The binder covers a patch of strands and connecting loops on a cytoplasmic protein from Neobacillus, a surface where leucines and glycines lie among acidic residues and arginines. The binder is a nanobody, and its variable loops are called CDR1, CDR2 and CDR3. Nothing here is measured: every structure and every effect on binding is a model's prediction.

Target sequence: MKKLEISGHAAIGGRVKAEEVRVKGILKVAKDCETEIFKAESQFIIGGLLNAEHIEIQIYGECTAKEIGCQTIKVKYESFHSSGGFEIKGLLTAETINIVLRFGSSKAEEIGGGKITVKRKKNSLFPFGKETGSLQTKVIEGDDIYLENTTADIVRGNKIKIGPGCIIGTVEYRTDFQQDPDSTVKTVSGTK

Starting nanobody: QVQLQESGGGLVQAGGSLRLSCAASGRISSIKAMGWYRQAPGKERELVATIVRNGFRRYADSVRGRFTIARDNAKNTVYLQMNSLNPEDTAVYYCNAGEGYSWYSQGDGYWGQGTQVTVSS

Numbering is sequential along each chain and follows no antibody scheme. Each variant is made from, and compared with, the best design so far, called the parent.

What is the effect of Val52Ala on predicted binding?

Prediction: Negative. In CDR2, Val52 only grazes target Leu91, and alanine makes no lasting contact. The neighbouring binder residue, Arg53, also loses its salt bridge to target Glu67, so the cost may be indirect. The starting design remains the parent.

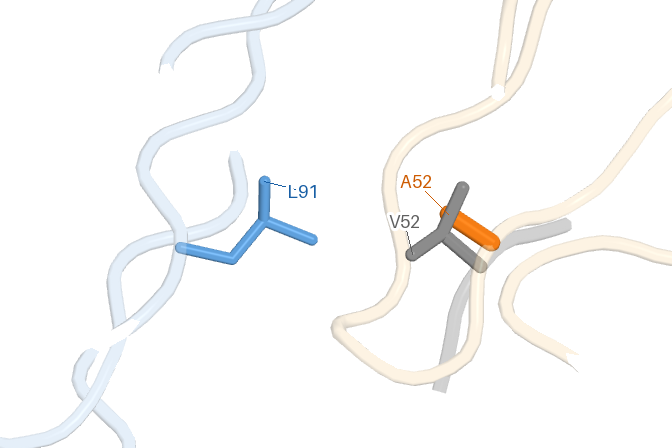
Val52Ala beside target Leu91, with the old side chain in gray, the new one in orange and the target in blue. Dashes in these pictures mark polar contacts in a single prediction; a bond that most other predictions lack is treated as absent in the text.

Does modelled binding get worse or better with Phe56Tyr + Tyr101Glu + Tyr104Phe?

Prediction: Worse, most likely. In CDR3, Tyr101 rests against target Leu91, Thr93 and Glu141 and hydrogen bonds to Glu110. Glutamate keeps none of this, plausibly because the nearby acids repel it. The binder shifts, and its Phe104 settles against target Gly112 and Glu141. In CDR2, Tyr56 gains a hydrogen bond to target Glu95, while Arg58 loses its salt bridge to that residue.

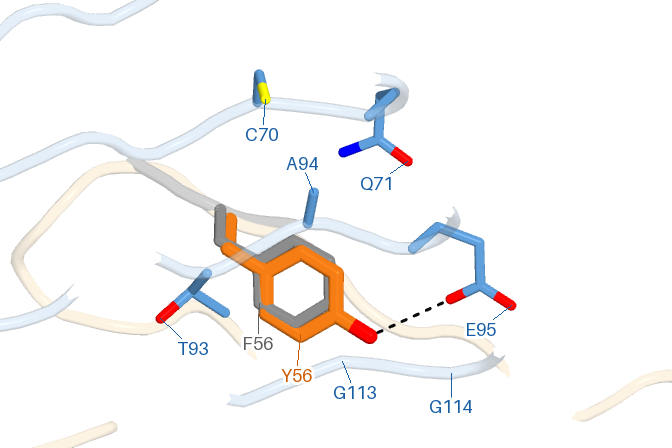
Phe56Tyr with target residues including Thr93, Ala94, Glu95 and Gly113.

If Arg53Asn + Arg58Gly + Tyr101Leu were made, would you expect a stronger or weaker binder?

Prediction: Weaker. CDR2 gives up the salt bridges from Arg53 to target Glu67 and from Arg58 to target Glu95 and Asp143. The binder's Leu101 still meets target Leu91 and Thr93. Removing positive charge from an acidic interface is a likely cause, though this variant cannot separate the mutations.

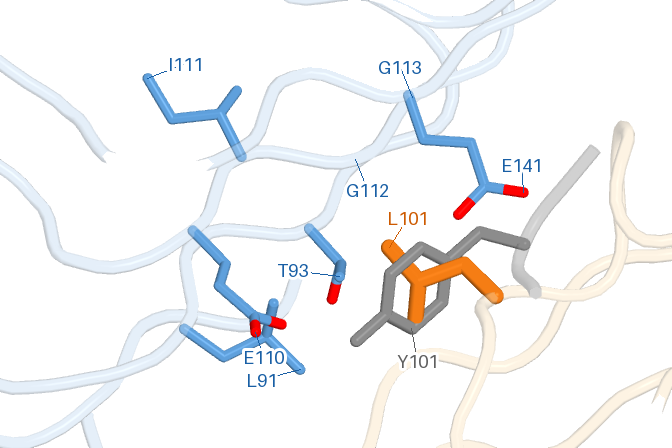
Tyr101Leu with target residues including Leu91, Thr93, Glu110 and Glu141.

What effect does Trp103Phe have on computed binding?

Prediction: Negative. Trp103 in CDR3 lies against target Asp143, which the smaller phenylalanine hardly reaches. Keeping an aromatic ring is apparently not enough, and the breadth of tryptophan's double ring may matter.

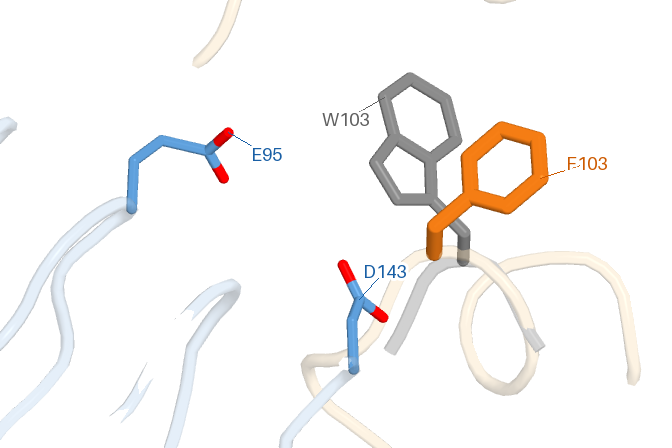
Trp103Phe near target Glu95 and Asp143.

Can you tell whether predicted binding gets worse or better with Ile28Thr?

Prediction: Worse, most likely. Neither isoleucine nor threonine at this CDR1 position stays in touch with the target, so the contacts do not explain the result.

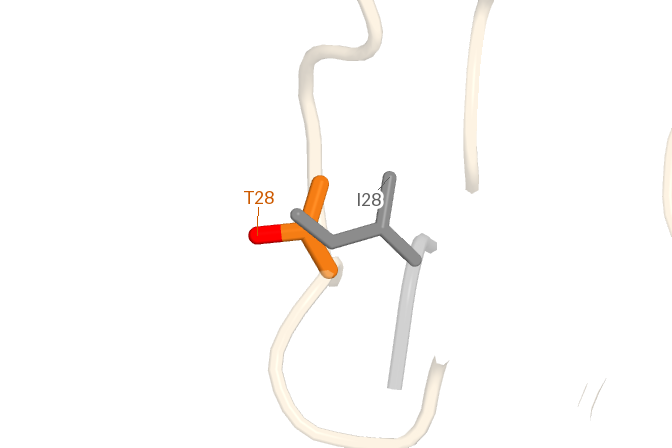
Ile28Thr, with no target residue close enough to be drawn.

Would you expect Lys32Ile + Asn54Lys + Ser102Asp to give a stronger or weaker binder?

Prediction: Much weaker. The variant cannot be placed reliably on the target, leaving only the parent's contacts as clues. Lys32 in CDR1 pairs with target Glu110, which isoleucine cannot do. Asn54 in CDR2 hydrogen bonds to target Thr93 and the Ile68 backbone, where a long lysine may not fit. In CDR3, Asp102 would bring an acid near target Glu141. Any of these could contribute.

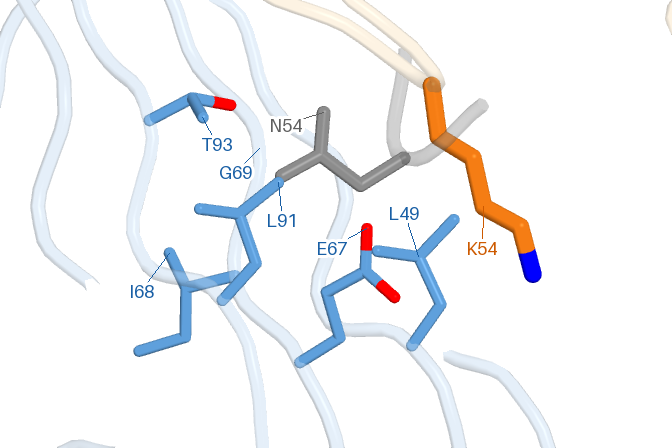
Asn54Lys with target residues including Glu67, Ile68, Gly69 and Thr93.

What is the predicted effect of Val52Ala + Gly55Tyr + Tyr101Leu on binding?

Prediction: Positive. In CDR2, Gly55 merely brushes target Asn51, whereas Tyr55 lies against target Leu49. The binder's Leu101 keeps the packing against target Leu91 and Thr93 and hydrogen bonds to Glu110 through its backbone, while Ala52 stays marginal.

The binder also shifts. Its Lys32 reaches target Leu91 and Glu109, and its Arg53 presses against Glu67, although Arg57 loses a backbone hydrogen bond to target Gln71 and Arg58 its bridge to Glu95. Covering the greasy Leu49 is a plausible source of the gain, but no variant isolates Gly55Tyr. Val52Ala is unfavorable alone, so it may either be outweighed or behave differently here. All three mutations carry forward in the new parent.

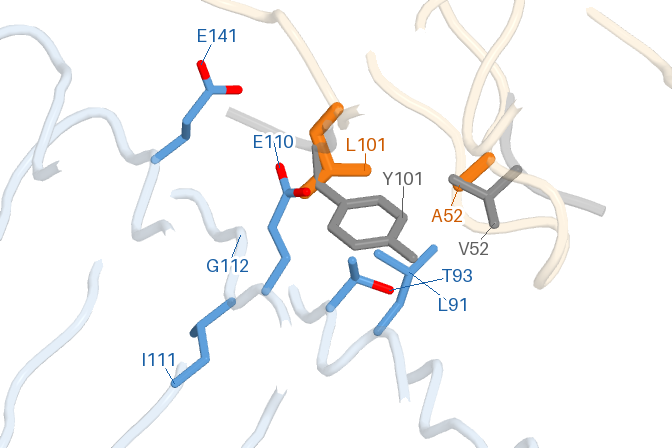
Tyr101Leu and Val52Ala near target Leu91, Thr93 and Glu110, with the old binder laid onto the new pose.

Is binding expected to get worse or better with Gln106Pro?

Prediction: Better, most likely. Gln106 in CDR3 only skims target Arg174, and proline has no persistent contact, but the binder's Tyr104 gains packing against target Glu141. Proline restricts the backbone and may hold the loop in a useful shape. Gln106Pro joins the parent.

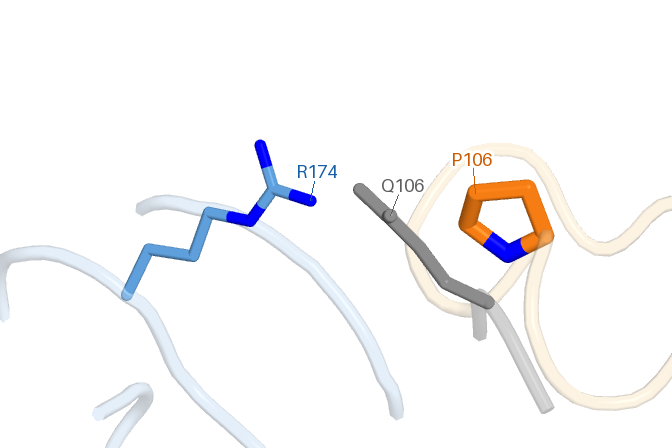
Gln106Pro near target Arg174.

If Lys32Thr + Leu101Phe + Tyr104Glu were made, would the modelled binder be stronger or weaker?

Prediction: Much weaker. No dependable arrangement of the complex emerges. In the current parent, Lys32 and Leu101 both cover target Leu91, and Tyr104 lies across target Glu141, Gly142, Asp143, Arg156, Gly157, Asn158 and Arg174. Glutamate would remove that broad ring and put a negative charge beside acids, though the changes over Leu91 may also hurt.

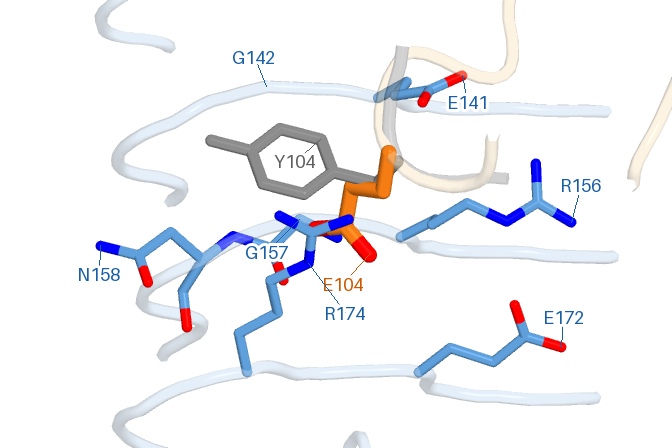
Tyr104Glu near target Glu141, Arg156 and Arg174, with the variant laid onto the parent's pose.

What is the effect of Lys32Ile + Tyr104Phe + Ser105Asn on modelled binding?

Prediction: Negative. The binder's Ile32 still meets target Leu91, and Phe104 preserves the ring's packing, but without a hydroxyl it loses the hydrogen bond to target Asp143. In CDR3, Ser105 hydrogen bonds to target Arg156, which asparagine only brushes. Binder Tyr55 and Leu101 also come away from target Leu49 and Leu91, respectively. These losses may together outweigh a new backbone bond from Phe104 to target Arg174.

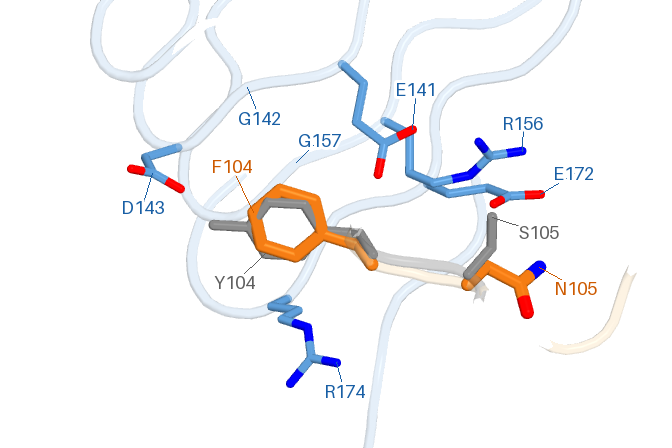
Tyr104Phe and Ser105Asn with target residues including Glu141, Asp143, Arg156 and Arg174.

Does Arg58Asp make predicted binding worse or better?

Prediction: Far worse, most likely. The parent's Arg58 forms a salt bridge with target Asp143, and the variant finds no convincing position on the target. Reversing the charge presumably turns attraction into repulsion.

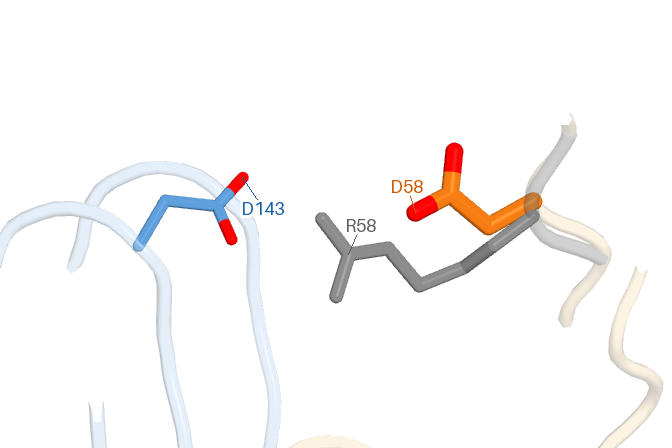
Arg58Asp near target Asp143, with the variant laid onto the parent's pose.

With Arg58Asn, would you expect a stronger or weaker binder?

Prediction: Much weaker. Neutral asparagine lets go of target Asp143, and the binder's Tyr104 loses its packing against target Asn158. Repulsion is therefore not needed for a large loss. The missing salt bridge is the simpler explanation, and it also fits the variants with aspartate or glycine here.

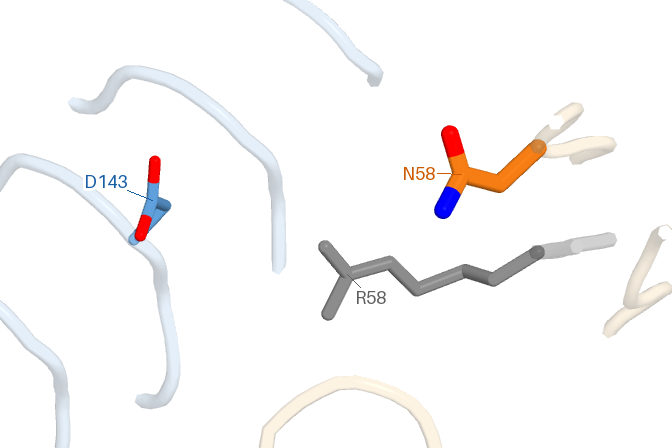
Arg58Asn near target Asp143.

What is the computed effect of Phe56Trp on binding?

Prediction: Strongly negative. The binder's Phe56 sits on target Thr93, Ala94 and Glu95. Tryptophan trades Glu95 for Gly113, and binder Leu101 loses touch with Thr93, although Arg53 gains contact with target Leu91. The larger ring may disturb the shared packing around Thr93, but the contacts only partly explain so large a drop.

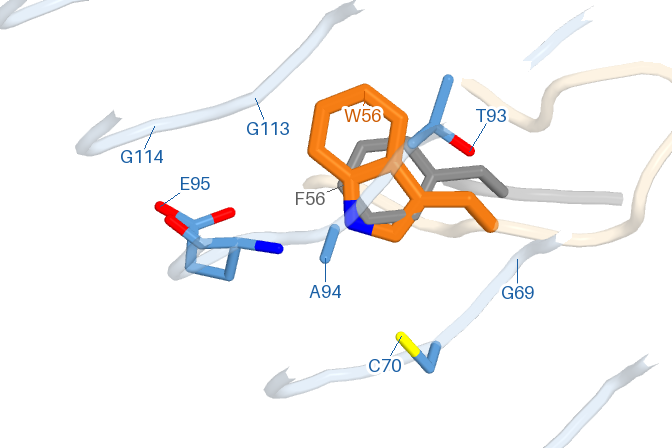
Phe56Trp with target residues including Thr93, Ala94, Glu95 and Gly113.

Can you tell whether modelled binding gets worse or better with Ser102Arg + Trp103Arg + Ser105Gln?

Prediction: Far worse, most likely. The binder's Arg103 gains a salt bridge to target Asp143 but gives up tryptophan's packing over Gly112, Gly113 and Glu141. Arg102 brings a like charge close to target Arg156, with which Gln105 loses contact. The backbone hydrogen bonds from CDR3 to target Glu110 and Glu141 vanish too. A new charge pair seems poor compensation for unseating the loop.

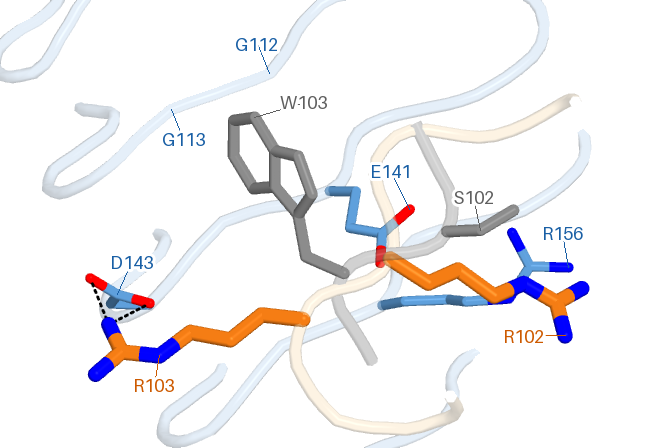
Trp103Arg and Ser102Arg with target Gly112, Gly113, Glu141, Asp143 and Arg156.

If Ser105Gln alone were made, would you predict a stronger or weaker binder?

Prediction: Weaker. Glutamine still leans on target Arg156 but lacks serine's hydrogen bond to it. Asparagine also misses this bond in its variant, suggesting that the short hydroxyl suits the spacing better than an amide does.

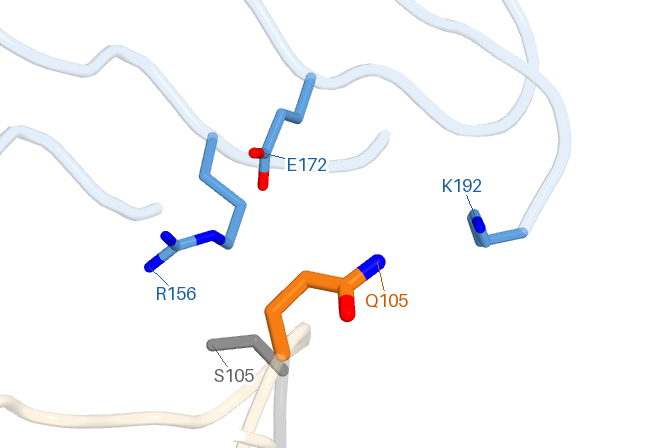
Ser105Gln with target Arg156, Glu172 and Lys192.

What effect does Asn54Lys + Phe56Arg + Tyr104Phe have on predicted binding?

Prediction: Strongly negative. The modelled complex is too uncertain for its contacts to be read. Long, positive side chains replace the binder's Asn54 and Phe56, which both engage target Thr93, and Tyr104 loses the hydroxyl that can bond to target Asp143. Both variants containing Asn54Lys fare very poorly, which casts suspicion on it without isolating it.

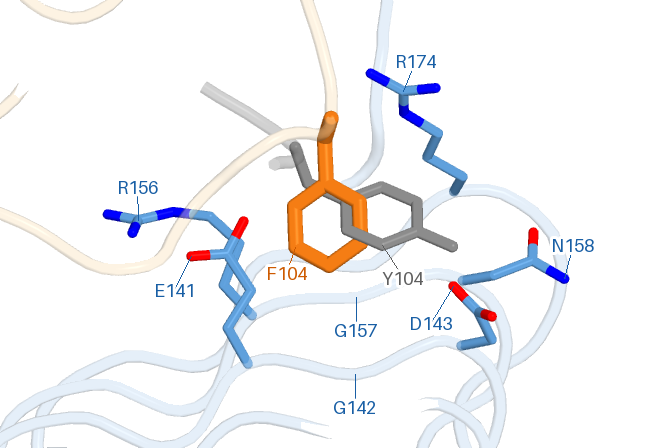
Tyr104Phe near target Glu141, Asp143, Arg156 and Arg174, with the variant laid onto the parent's pose.

Does computed binding get worse or better with Asn54Thr + Phe56Leu + Trp103Thr?

Prediction: Worse, most likely. The binder's Thr54 keeps the hydrogen bond to target Thr93 but loses the one to the Ile68 backbone. Leu56 touches the same residues as phenylalanine. Thr103 retains a backbone bond to target Glu141 but no longer covers Gly112 and Gly113. That fits the earlier cost of shrinking Trp103, though any of the mutations may share the blame.

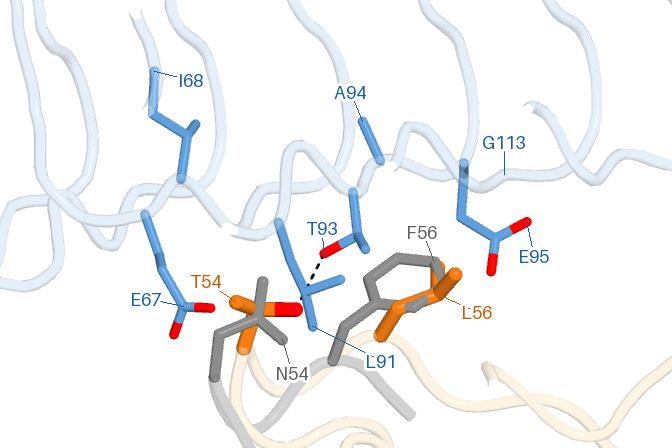
Asn54Thr and Phe56Leu with target residues including Ile68, Thr93, Ala94 and Glu95.

Would you expect Arg53Lys to produce a stronger or weaker binder?

Prediction: Much weaker. The parent's Arg53 bridges target Glu67 and Glu109, while lysine holds on to neither despite having the same charge. Arginine's longer reach and flat, forked tip probably let it span these acids. The parent is kept.

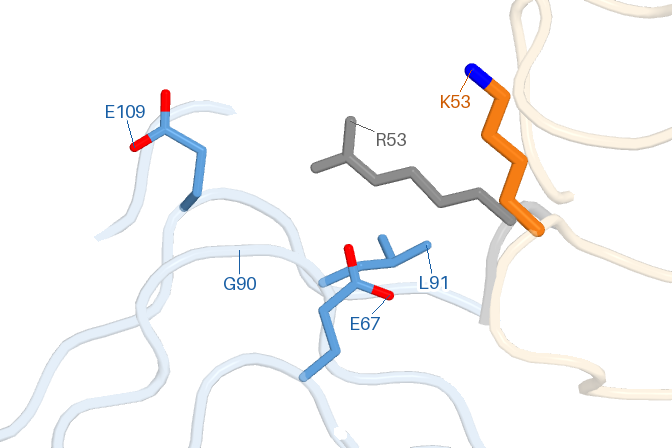
Arg53Lys with target Glu67, Gly90, Leu91 and Glu109.

The best design overall carries Val52Ala + Gly55Tyr + Tyr101Leu + Gln106Pro. It is predicted to be far better than the starting nanobody, and its interface is modelled with confidence.

Final sequence: QVQLQESGGGLVQAGGSLRLSCAASGRISSIKAMGWYRQAPGKERELVATIARNYFRRYADSVRGRFTIARDNAKNTVYLQMNSLNPEDTAVYYCNAGEGLSWYSPGDGYWGQGTQVTVSS

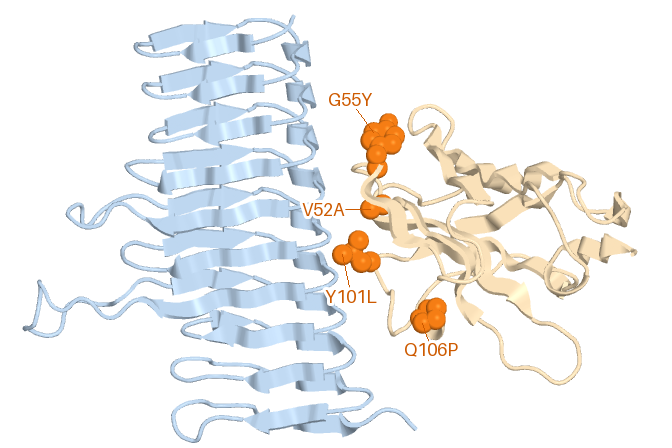
The whole final complex, with the target in pale blue, the binder in pale orange and the side chains that differ from the start as orange spheres.

Against this target, the predictions favor a binder that pairs arginines with the acidic residues and covers the leucines and glycines with hydrophobic or aromatic side chains. In CDR2, that means Arg53 for target Glu67 and Glu109, Arg58 for target Asp143, a compact, polar Asn54 for target Thr93 and the Ile68 backbone, and Phe56 over target Thr93 to Glu95. Tyr55 on target Leu49 and CDR3's Leu101 on target Leu91 are favored as part of a combination with Ala52, and CDR1's Lys32 also rests on Leu91.

Further along CDR3, they favor a broad Trp103 over target Gly112 and Gly113, Tyr104 with its ring spread across the surface and its hydroxyl available to target Asp143, and a small Ser105 beside target Arg156. This stretch hydrogen bonds through its backbone to target Glu141, perhaps helped by Pro106.

The predictions argue against replacing either arginine, even with lysine at binder position 53, and against enlarging Phe56 to tryptophan, shrinking Trp103 or lengthening Ser105. Combinations that put new charges at binder positions 54, 56 or 101 to 104 also fare poorly, so charge appears useful only where it reaches a partner without disturbing the packing around it.